Biochemist: Our target is a GIY-YIG domain-containing protein from Dehalococcoidia, and the binder is a 90-residue minibinder.
Target sequence: MEWCQIEWKGYYPISTNLTIPSSVNGSGIYAIYEGSGRTPQKLLYIGETYQQTFSQRLKQHQRQWLYKIDTKLLVAFGQVNLPKGTRISIERILDIESCFIYELRPPYNNMSKNGHCGRDFLIFNLGKIGVMNKVICADNKLIKLIKASNK
Starting binder sequence: MSKEELQDLLEELLKFARFHLENFKDYLERAREEGDFDDEELELRVEAGRFMYKLLSVVEKELKSYGEEDGDLVIEAEEIKEEFLRVLRQ

Backbone model:
Amino acid sequence: MEWCQIEWKGYYPISTNLTIPSSVNGSGIYAIYEGSGRTPQKLLYIGETYQQTFSQRLKQHQRQWLYKIDTKLLVAFGQVNLPKGTRISIERILDIESCFIYELRPPYNNMSKNGHCGRDFLIFNLGKIGVMNKVICADNKLIKLIKASNK
Amino acid sequence: MSKEELQDLLEELLKFARFHLENFKDYLERAREEGDFDDEELELRVEAGRFMYKLLSVVEKELKSYGEEDGDLVIEAEEIKEEFLRVLRQ
Repeated sequence: MEWCQIEWKGYYPISTNLTIPSSVNGSGIYAIYEGSGRTPQKLLYIGETYQQTFSQRLKQHQRQWLYKIDTKLLVAFGQVNLPKGTRISIERILDIESCFIYELRPPYNNMSKNGHCGRDFLIFNLGKIGVMNKVICADNKLIKLIKASNK
Repeated sequence: MSKEELQDLLEELLKFARFHLENFKDYLERAREEGDFDDEELELRVEAGRFMYKLLSVVEKELKSYGEEDGDLVIEAEEIKEEFLRVLRQ
């Protein structure tokens, strides 16, 4: 099991020229919400941005499903913070994304029928977390240990 | 869990606990310098730190049952927990 902290920046209205804010390191995850004004109300999608791929992914979303939604669309960008000495990698970003999708089940993500495949992360969501859980944990051993301690 | 599994878990928890503590200190410093506290973000960071404190305490308790109360990992966990409480009192 590994650990990370996600610092969320948002909420940005979706537009064709929306880019990753400079305050996010460009290797992270993003969350697309349905909302009202600048207030997220429903999580629709979790995605990853390794390197500078967000604009390409947004164009794909717009062609595939975003055009069907008549309400306000918002995005938040999650900066992935790892412990010192732990390197950001595509494999880690994909594993983190999978933890979010498994736990949150956004309607526009294709969830694996076999569940979460990859390493487990204990994830602390900080900043503009929308309607997401504050903590995401798929590690059953840790969950059992915490429950036993609470009696 | 075996003693070795608990030691491995505590070692990993300590890496993240240090990381969180340093980020919390950095957040507080930035918020004070800018004079702009976001109460919701502060609350989330405090809650994460308290959860971390609890996790360290749970694993320490299990390790102490194996006679590891004076181990380096347990000592380090106590130091981080004390530092977190000191930071909260600011």
How does the starting design sit?

Structural biologist: Two binder helices lie against the target. On helix 1, F16 and F19 cover a patch around the target's W3, Q5 and P83, while E5 pairs with the target's K141. On helix 2, F51 and L55 fill a greasy area that includes the target's I146, and R45 forms a salt bridge with the target's E7. One awkward spot is the binder's E41, which sits near E7, a like charge. Nobody has measured binding here: the structures and the effects alike come from a structure prediction model.

Biochemist: Start on helix 1. Classify the effect of F19Y on predicted binding to the target: increased, decreased or unchanged?

Structural biologist: Decreased, by the prediction. In the incumbent, F19 packs against the target's Q5, N81, L82 and P83. The model finds no reliable placement for Y19. Tyrosine adds a polar hydroxyl to a ring that was packing well without one, which may be the cost. F19 stays.

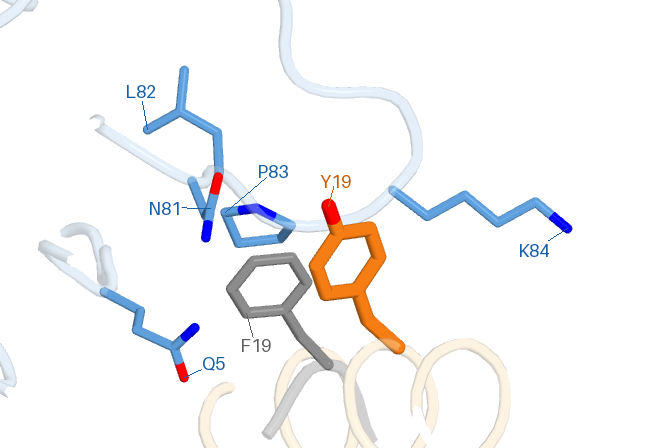
Close-up of F19Y, with the old side chain in gray, the new one in orange and the target's Q5, N81, L82, P83 and K84 in blue. Dashes in these pictures mark polar contacts in a single prediction; the text follows the consensus of the predictions, so the two can differ.

Biochemist: I would like to ask, if you don't mind, whether R45K/K61N on helix 2 is bad news for the predicted binding.

Structural biologist: Yes, it's predicted to be bad news. R45 pairs with the target's E7 and also lies on L126; K61 has no steady partner. Lysine keeps the positive charge, so charge alone doesn't explain the drop, and the mutant's own contacts can't be read with confidence. The incumbent is unchanged.

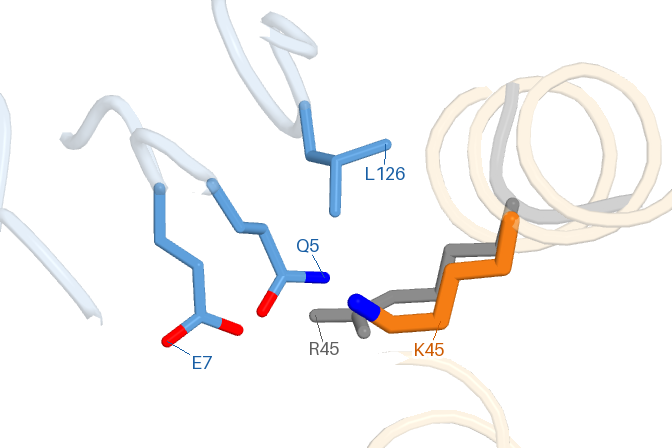
Close-up of R45K, laid onto the earlier design's pose, with the target's Q5, E7 and L126.

Biochemist: Would the K15V/F19H/N23H mutant, all on helix 1, be predicted to bind weaker than the incumbent, or stronger?

Structural biologist: Weaker, most likely. K15 only grazes the target's P83, but F19 packs broadly and N23 hydrogen-bonds to the target's Q5. Histidine at 19 is smaller and more polar than phenylalanine, a plausible loss, though three mutations came together and the modelled pose is too uncertain to apportion blame. All three are dropped.

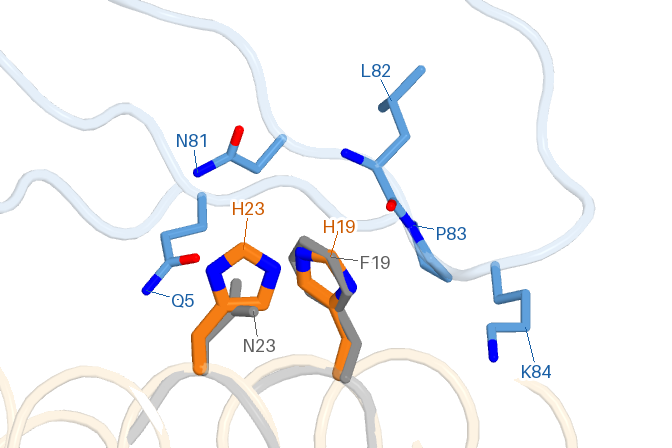
Close-up of F19H and N23H, laid onto the earlier design's pose, with the target's Q5, N81, L82, P83 and K84.

Biochemist: Evaluate the effect of K15M/F19Y/D38E on the predicted affinity. D38 is in the loop between the helices.

Structural biologist: Predicted affinity decreases. D38 makes a salt bridge with the target's K128, and glutamate would keep that charge. F19Y also lost when it was alone, so it may well contribute here, but the model gives no dependable view of the new contacts. The incumbent remains the starting design.

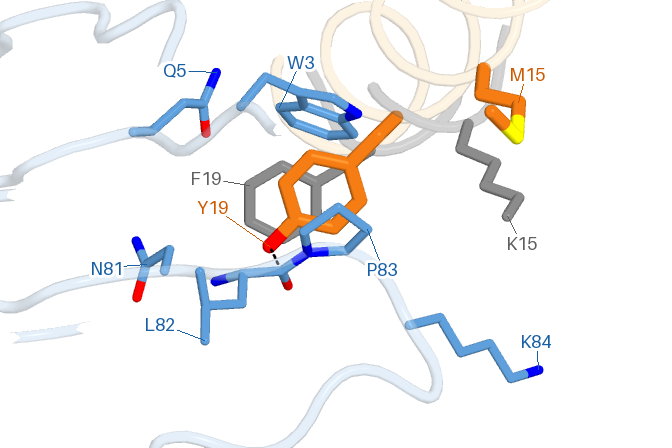
Close-up of F19Y and K15M with the target's W3, Q5, N81, L82, P83 and K84.

Biochemist: Is it true that E41F/F51L, both on helix 2, would leave predicted binding unaffected?

Structural biologist: No, binding would drop, according to the model. E41 sits near the target's E7, so removing its charge might have sounded helpful. F51 packs on the target's L122, F124, V135 and I146, and leucine is smaller, so it may fill that area less well. With no trustworthy pose, neither mutation can be singled out, and both are set aside.

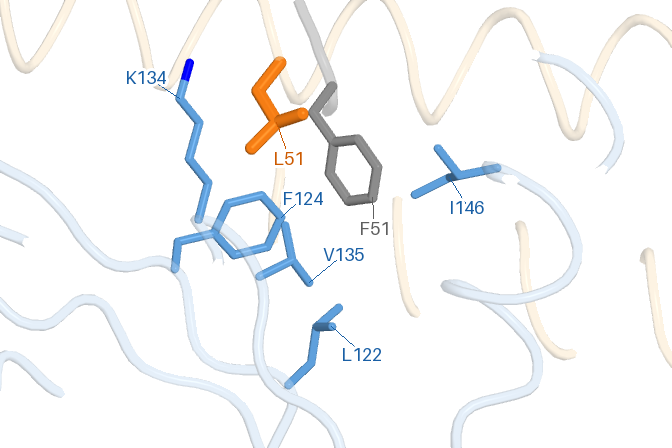
Close-up of F51L with the target's L122, F124, K134, V135 and I146.

Biochemist: Does the F16H/F19K/K54F mutant retain less predicted affinity than the incumbent?

Structural biologist: Yes, it's expected to retain less. F16 and F19 are the two aromatic rings on the W3 patch, and K54, on helix 2, hydrogen-bonds to the target's N150. Replacing both rings with more polar side chains probably strips away greasy packing, although the mutant's pose is unclear. The incumbent holds.

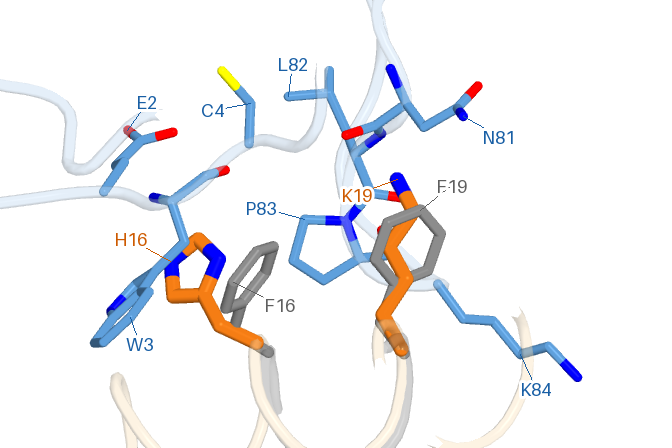
Close-up of F16H and F19K, laid onto the earlier design's pose, with the target's E2, W3, C4, N81, L82, P83 and K84.

Biochemist: Same two positions, different chemistry: classify the effect of F16W/F19W on predicted binding.

Structural biologist: Increased, and by a large margin in the prediction. W16 packs on the target's W3 and F124 and gains a hydrogen bond to Q5. W19 now reaches W3 while keeping Q5 and N81. Elsewhere, the binder's L9 meets the target's L142, and E12 hydrogen-bonds to the backbone of W3. Tryptophan is large and aromatic yet can also hydrogen-bond, which plausibly suits this mixed patch. The two came as a pair, so they share the credit. Both carry forward in the new incumbent.

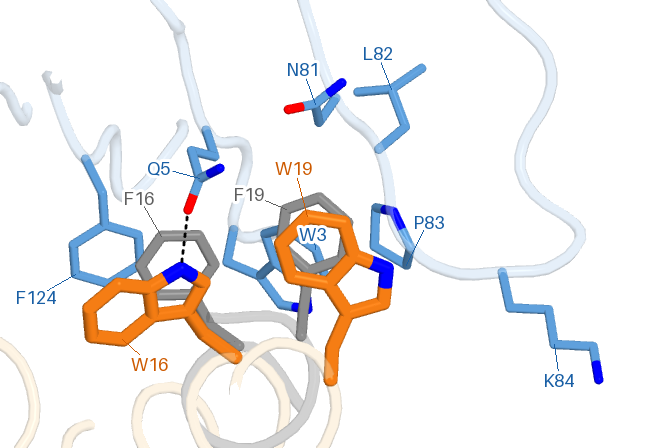
Close-up of F16W and F19W with the target's W3, Q5, N81, L82, P83, K84 and F124.

Biochemist: On that background, I'd like to ask whether E12Q/A48L/F51M is bad news for predicted binding.

Structural biologist: Yes, the prediction is bad news. E12 loses its packing on the target's E2 and its hydrogen bond to W3's backbone; Q12 merely brushes M1 and W3. On helix 2, L48 adds F124 to its contact with L126, while M51 keeps V135 but loses K134. The lost hydrogen bond at 12 may matter, but the three mutations aren't separated. None is kept.

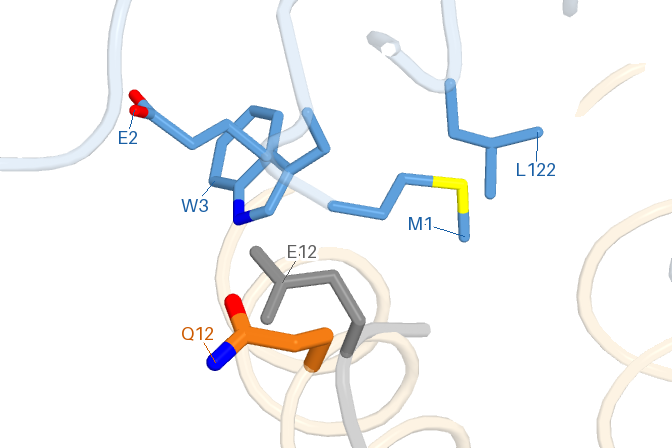
Close-up of E12Q with the target's M1, E2, W3 and L122.

Biochemist: Would the L9I/E62M mutant, with one mutation on each helix, be predicted to bind weaker or stronger than the incumbent?

Structural biologist: Much weaker, most likely. L9 packs on the target's L142 and E62 on L145. Both replacements are still greasy enough to pack, so the old contacts don't explain so large a fall, and the model offers no firm pose for the new ones. L9 and E62 stay.

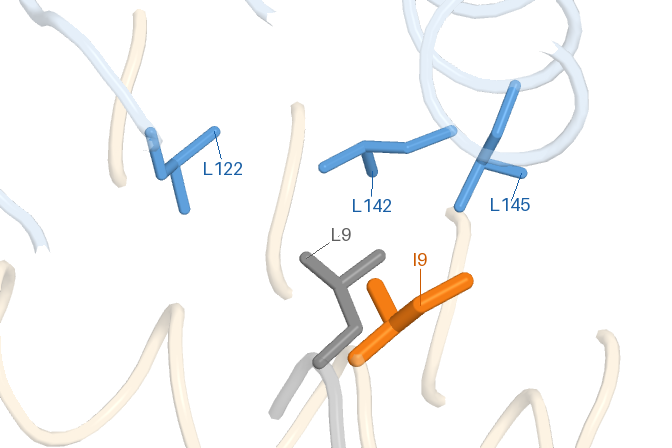
Close-up of L9I with the target's L122, L142 and L145.

Biochemist: Evaluate the effect of F51L, now by itself on the tryptophan background, on predicted affinity.

Structural biologist: Predicted affinity increases. F51 touches the target's K134 and V135 here; L51 keeps both and adds F124. Nearby, the binder's E47 packs on L126 and hydrogen-bonds to the backbone of G127. The smaller leucine probably lets the helix settle better in this setting. Earlier it lost alongside E41F, before the tryptophans were in place. L51 joins the incumbent.

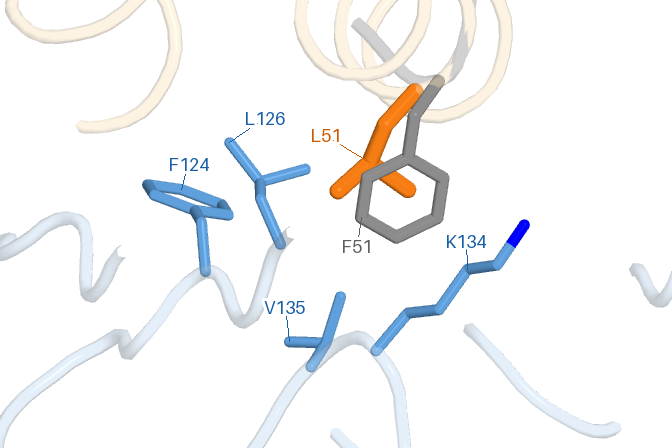
Close-up of F51L with the target's F124, L126, K134 and V135.

Biochemist: Is it true that L9Y/W19F would leave predicted binding unaffected?

Structural biologist: Yes, essentially unaffected in the model. Y9 keeps the target's L142, adds M1 and hydrogen-bonds to D139. F19, though, packs only on W3, giving up Q5 and N81. A gain at one end may be offsetting a loss at the other, but the pair can't show that. The incumbent keeps L9 and W19.

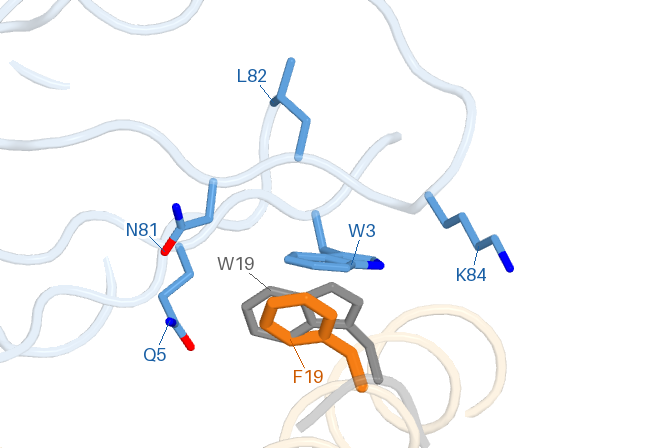
Close-up of W19F with the target's W3, Q5, N81, L82 and K84.

Biochemist: Does the L9Y/K15D/V58I mutant retain less predicted affinity than the incumbent?

Structural biologist: No, it's predicted to hold more. Y9 again hydrogen-bonds to the target's D139 and packs on M1, K141 and L142. D15 hydrogen-bonds to W3, which K15 had only skimmed. On helix 2, I58 reaches L145 and I146 as well as the S149 that V58 already touched, and the extra bulk of isoleucine may help there. Credit belongs to the trio, since none was tried alone. All three carry forward.

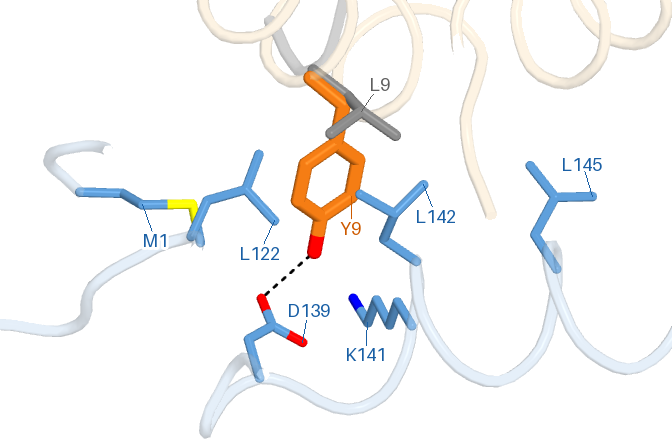
Close-up of L9Y with the target's M1, L122, D139, K141, L142 and L145.

Biochemist: Classify the effect of E12M/H20N/A48D on predicted binding to the target.

Structural biologist: Decreased, and severely, in the prediction. M12 packs on the target's M1 and W3 but can't replace E12's hydrogen bond to W3's backbone. N20 makes only glancing contact, as H20 made none that lasted. D48 still lies on L126, where a charge replacing a small neutral side chain is probably unwelcome. Which mutation costs most is unknown, and the incumbent stands.

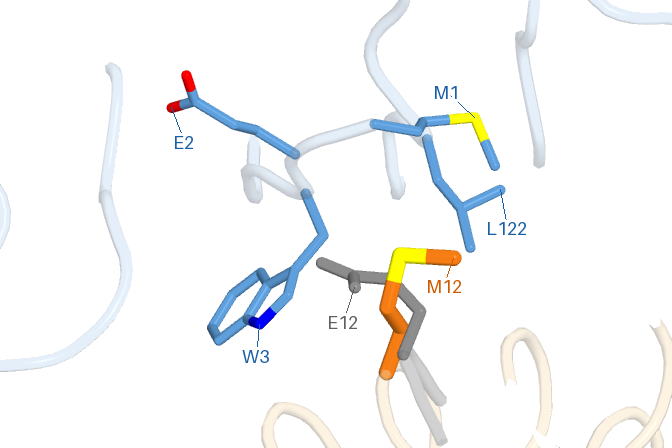
Close-up of E12M with the target's M1, E2, W3 and L122.

Biochemist: May I ask whether E5D/E12F/E47F is bad news for predicted binding?

Structural biologist: Yes, very bad news by the model's reckoning. D5 loses the salt bridge to the target's K141, perhaps because aspartate is shorter. F12 packs on M1, E2, W3 and L122 but gives up the hydrogen bond to W3's backbone. F47 trades L126 and G127 for K134 and V135. The whole binder also shifts, so the damage can't be pinned on one position. All three glutamates stay.

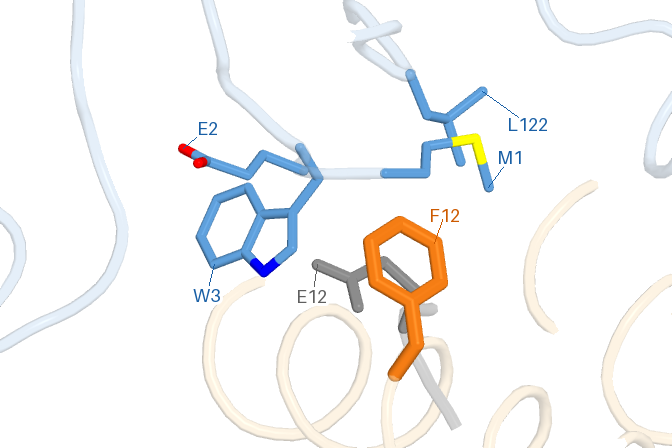
Close-up of E12F with the target's M1, E2, W3 and L122.

Biochemist: Would the L51F mutant be predicted to bind weaker than the incumbent, or stronger?

Structural biologist: Far weaker, most likely. F51 keeps the target's K134 and V135 but loses F124, and the neighboring E47 loses both L126 and its hydrogen bond to G127's backbone. The bulkier ring probably crowds this spot. As a lone mutation, it ties the predicted loss to position 51. L51 stays.

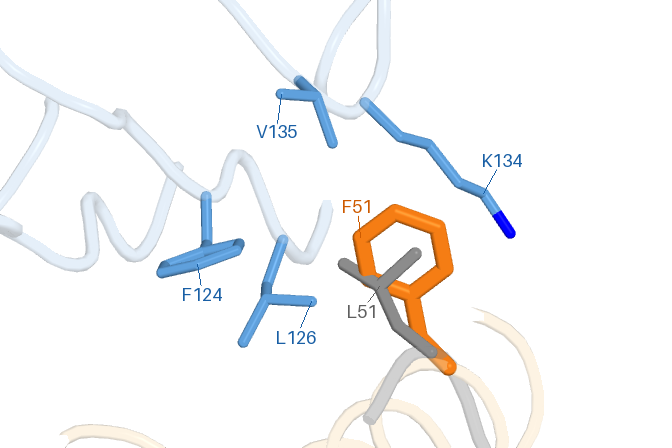
Close-up of L51F with the target's F124, L126, K134 and V135.

Biochemist: Evaluate the effect of W19F/L51F on predicted affinity.

Structural biologist: Predicted affinity decreases, again by a lot. F19 still packs on the target's W3, Q5 and N81. F51 holds F124 and V135 but loses K134, and E5 no longer packs on K141. Since L51F alone was just as clearly harmful, it probably accounts for much of this. Neither mutation is adopted.

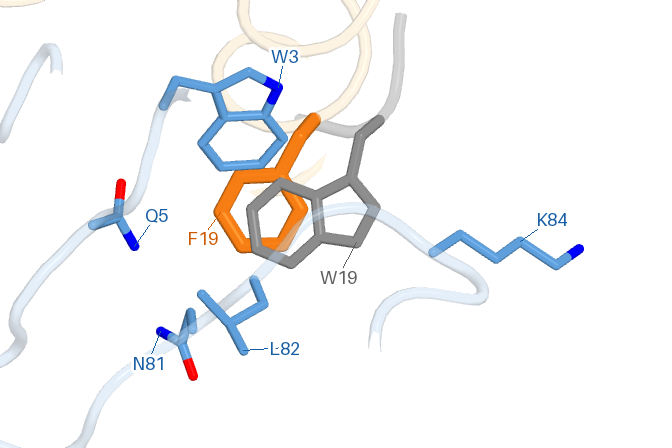
Close-up of W19F with the target's W3, Q5, N81, L82 and K84.

Biochemist: So where does the incumbent end up?

Structural biologist: The overall best is the starting design with L9Y, K15D, F16W, F19W, F51L and V58I. It's predicted to bind far better than the start, with a confidently modelled interface.
Final binder sequence: MSKEELQDYLEELLDWARWHLENFKDYLERAREEGDFDDEELELRVEAGRLMYKLLSIVEKELKSYGEEDGDLVIEAEEIKEEFLRVLRQ

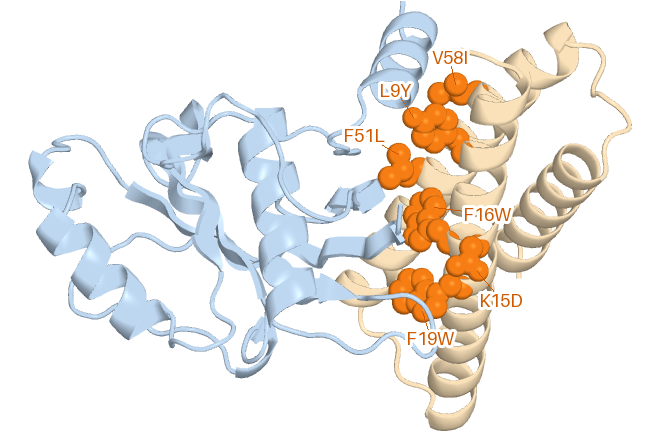
The whole final complex, with the target in pale blue, the binder in pale orange and the side chains that differ from the start as orange spheres.

Biochemist: What does this target want from a binder?

Structural biologist: The predictions favor broad aromatics at 16 and 19, over the target's W3, Q5 and N81. Tryptophan did best as a pair; at 19, tyrosine lost even alone, and histidine and lysine lost in company. Phenylalanine at 19 may be tolerable, since one mutant carrying it broke even.

At 51, they favor leucine over phenylalanine once the tryptophans are present, the best isolated lesson here. Methionine there lost only in company.

Around the rim, they favor polar partners: glutamate at 5 for the target's K141, tyrosine at 9 near D139, aspartate at 15 beside W3, and glutamate at 12 for W3's backbone. Every replacement at 12 lost, though always with other mutations. At 58, a greasy isoleucine suits L145 and I146, again on shared evidence.

What to avoid, as far as the predictions go, is trading those acids for greasy side chains, putting a charge at 48 against L126, or restoring a bulky ring at 51.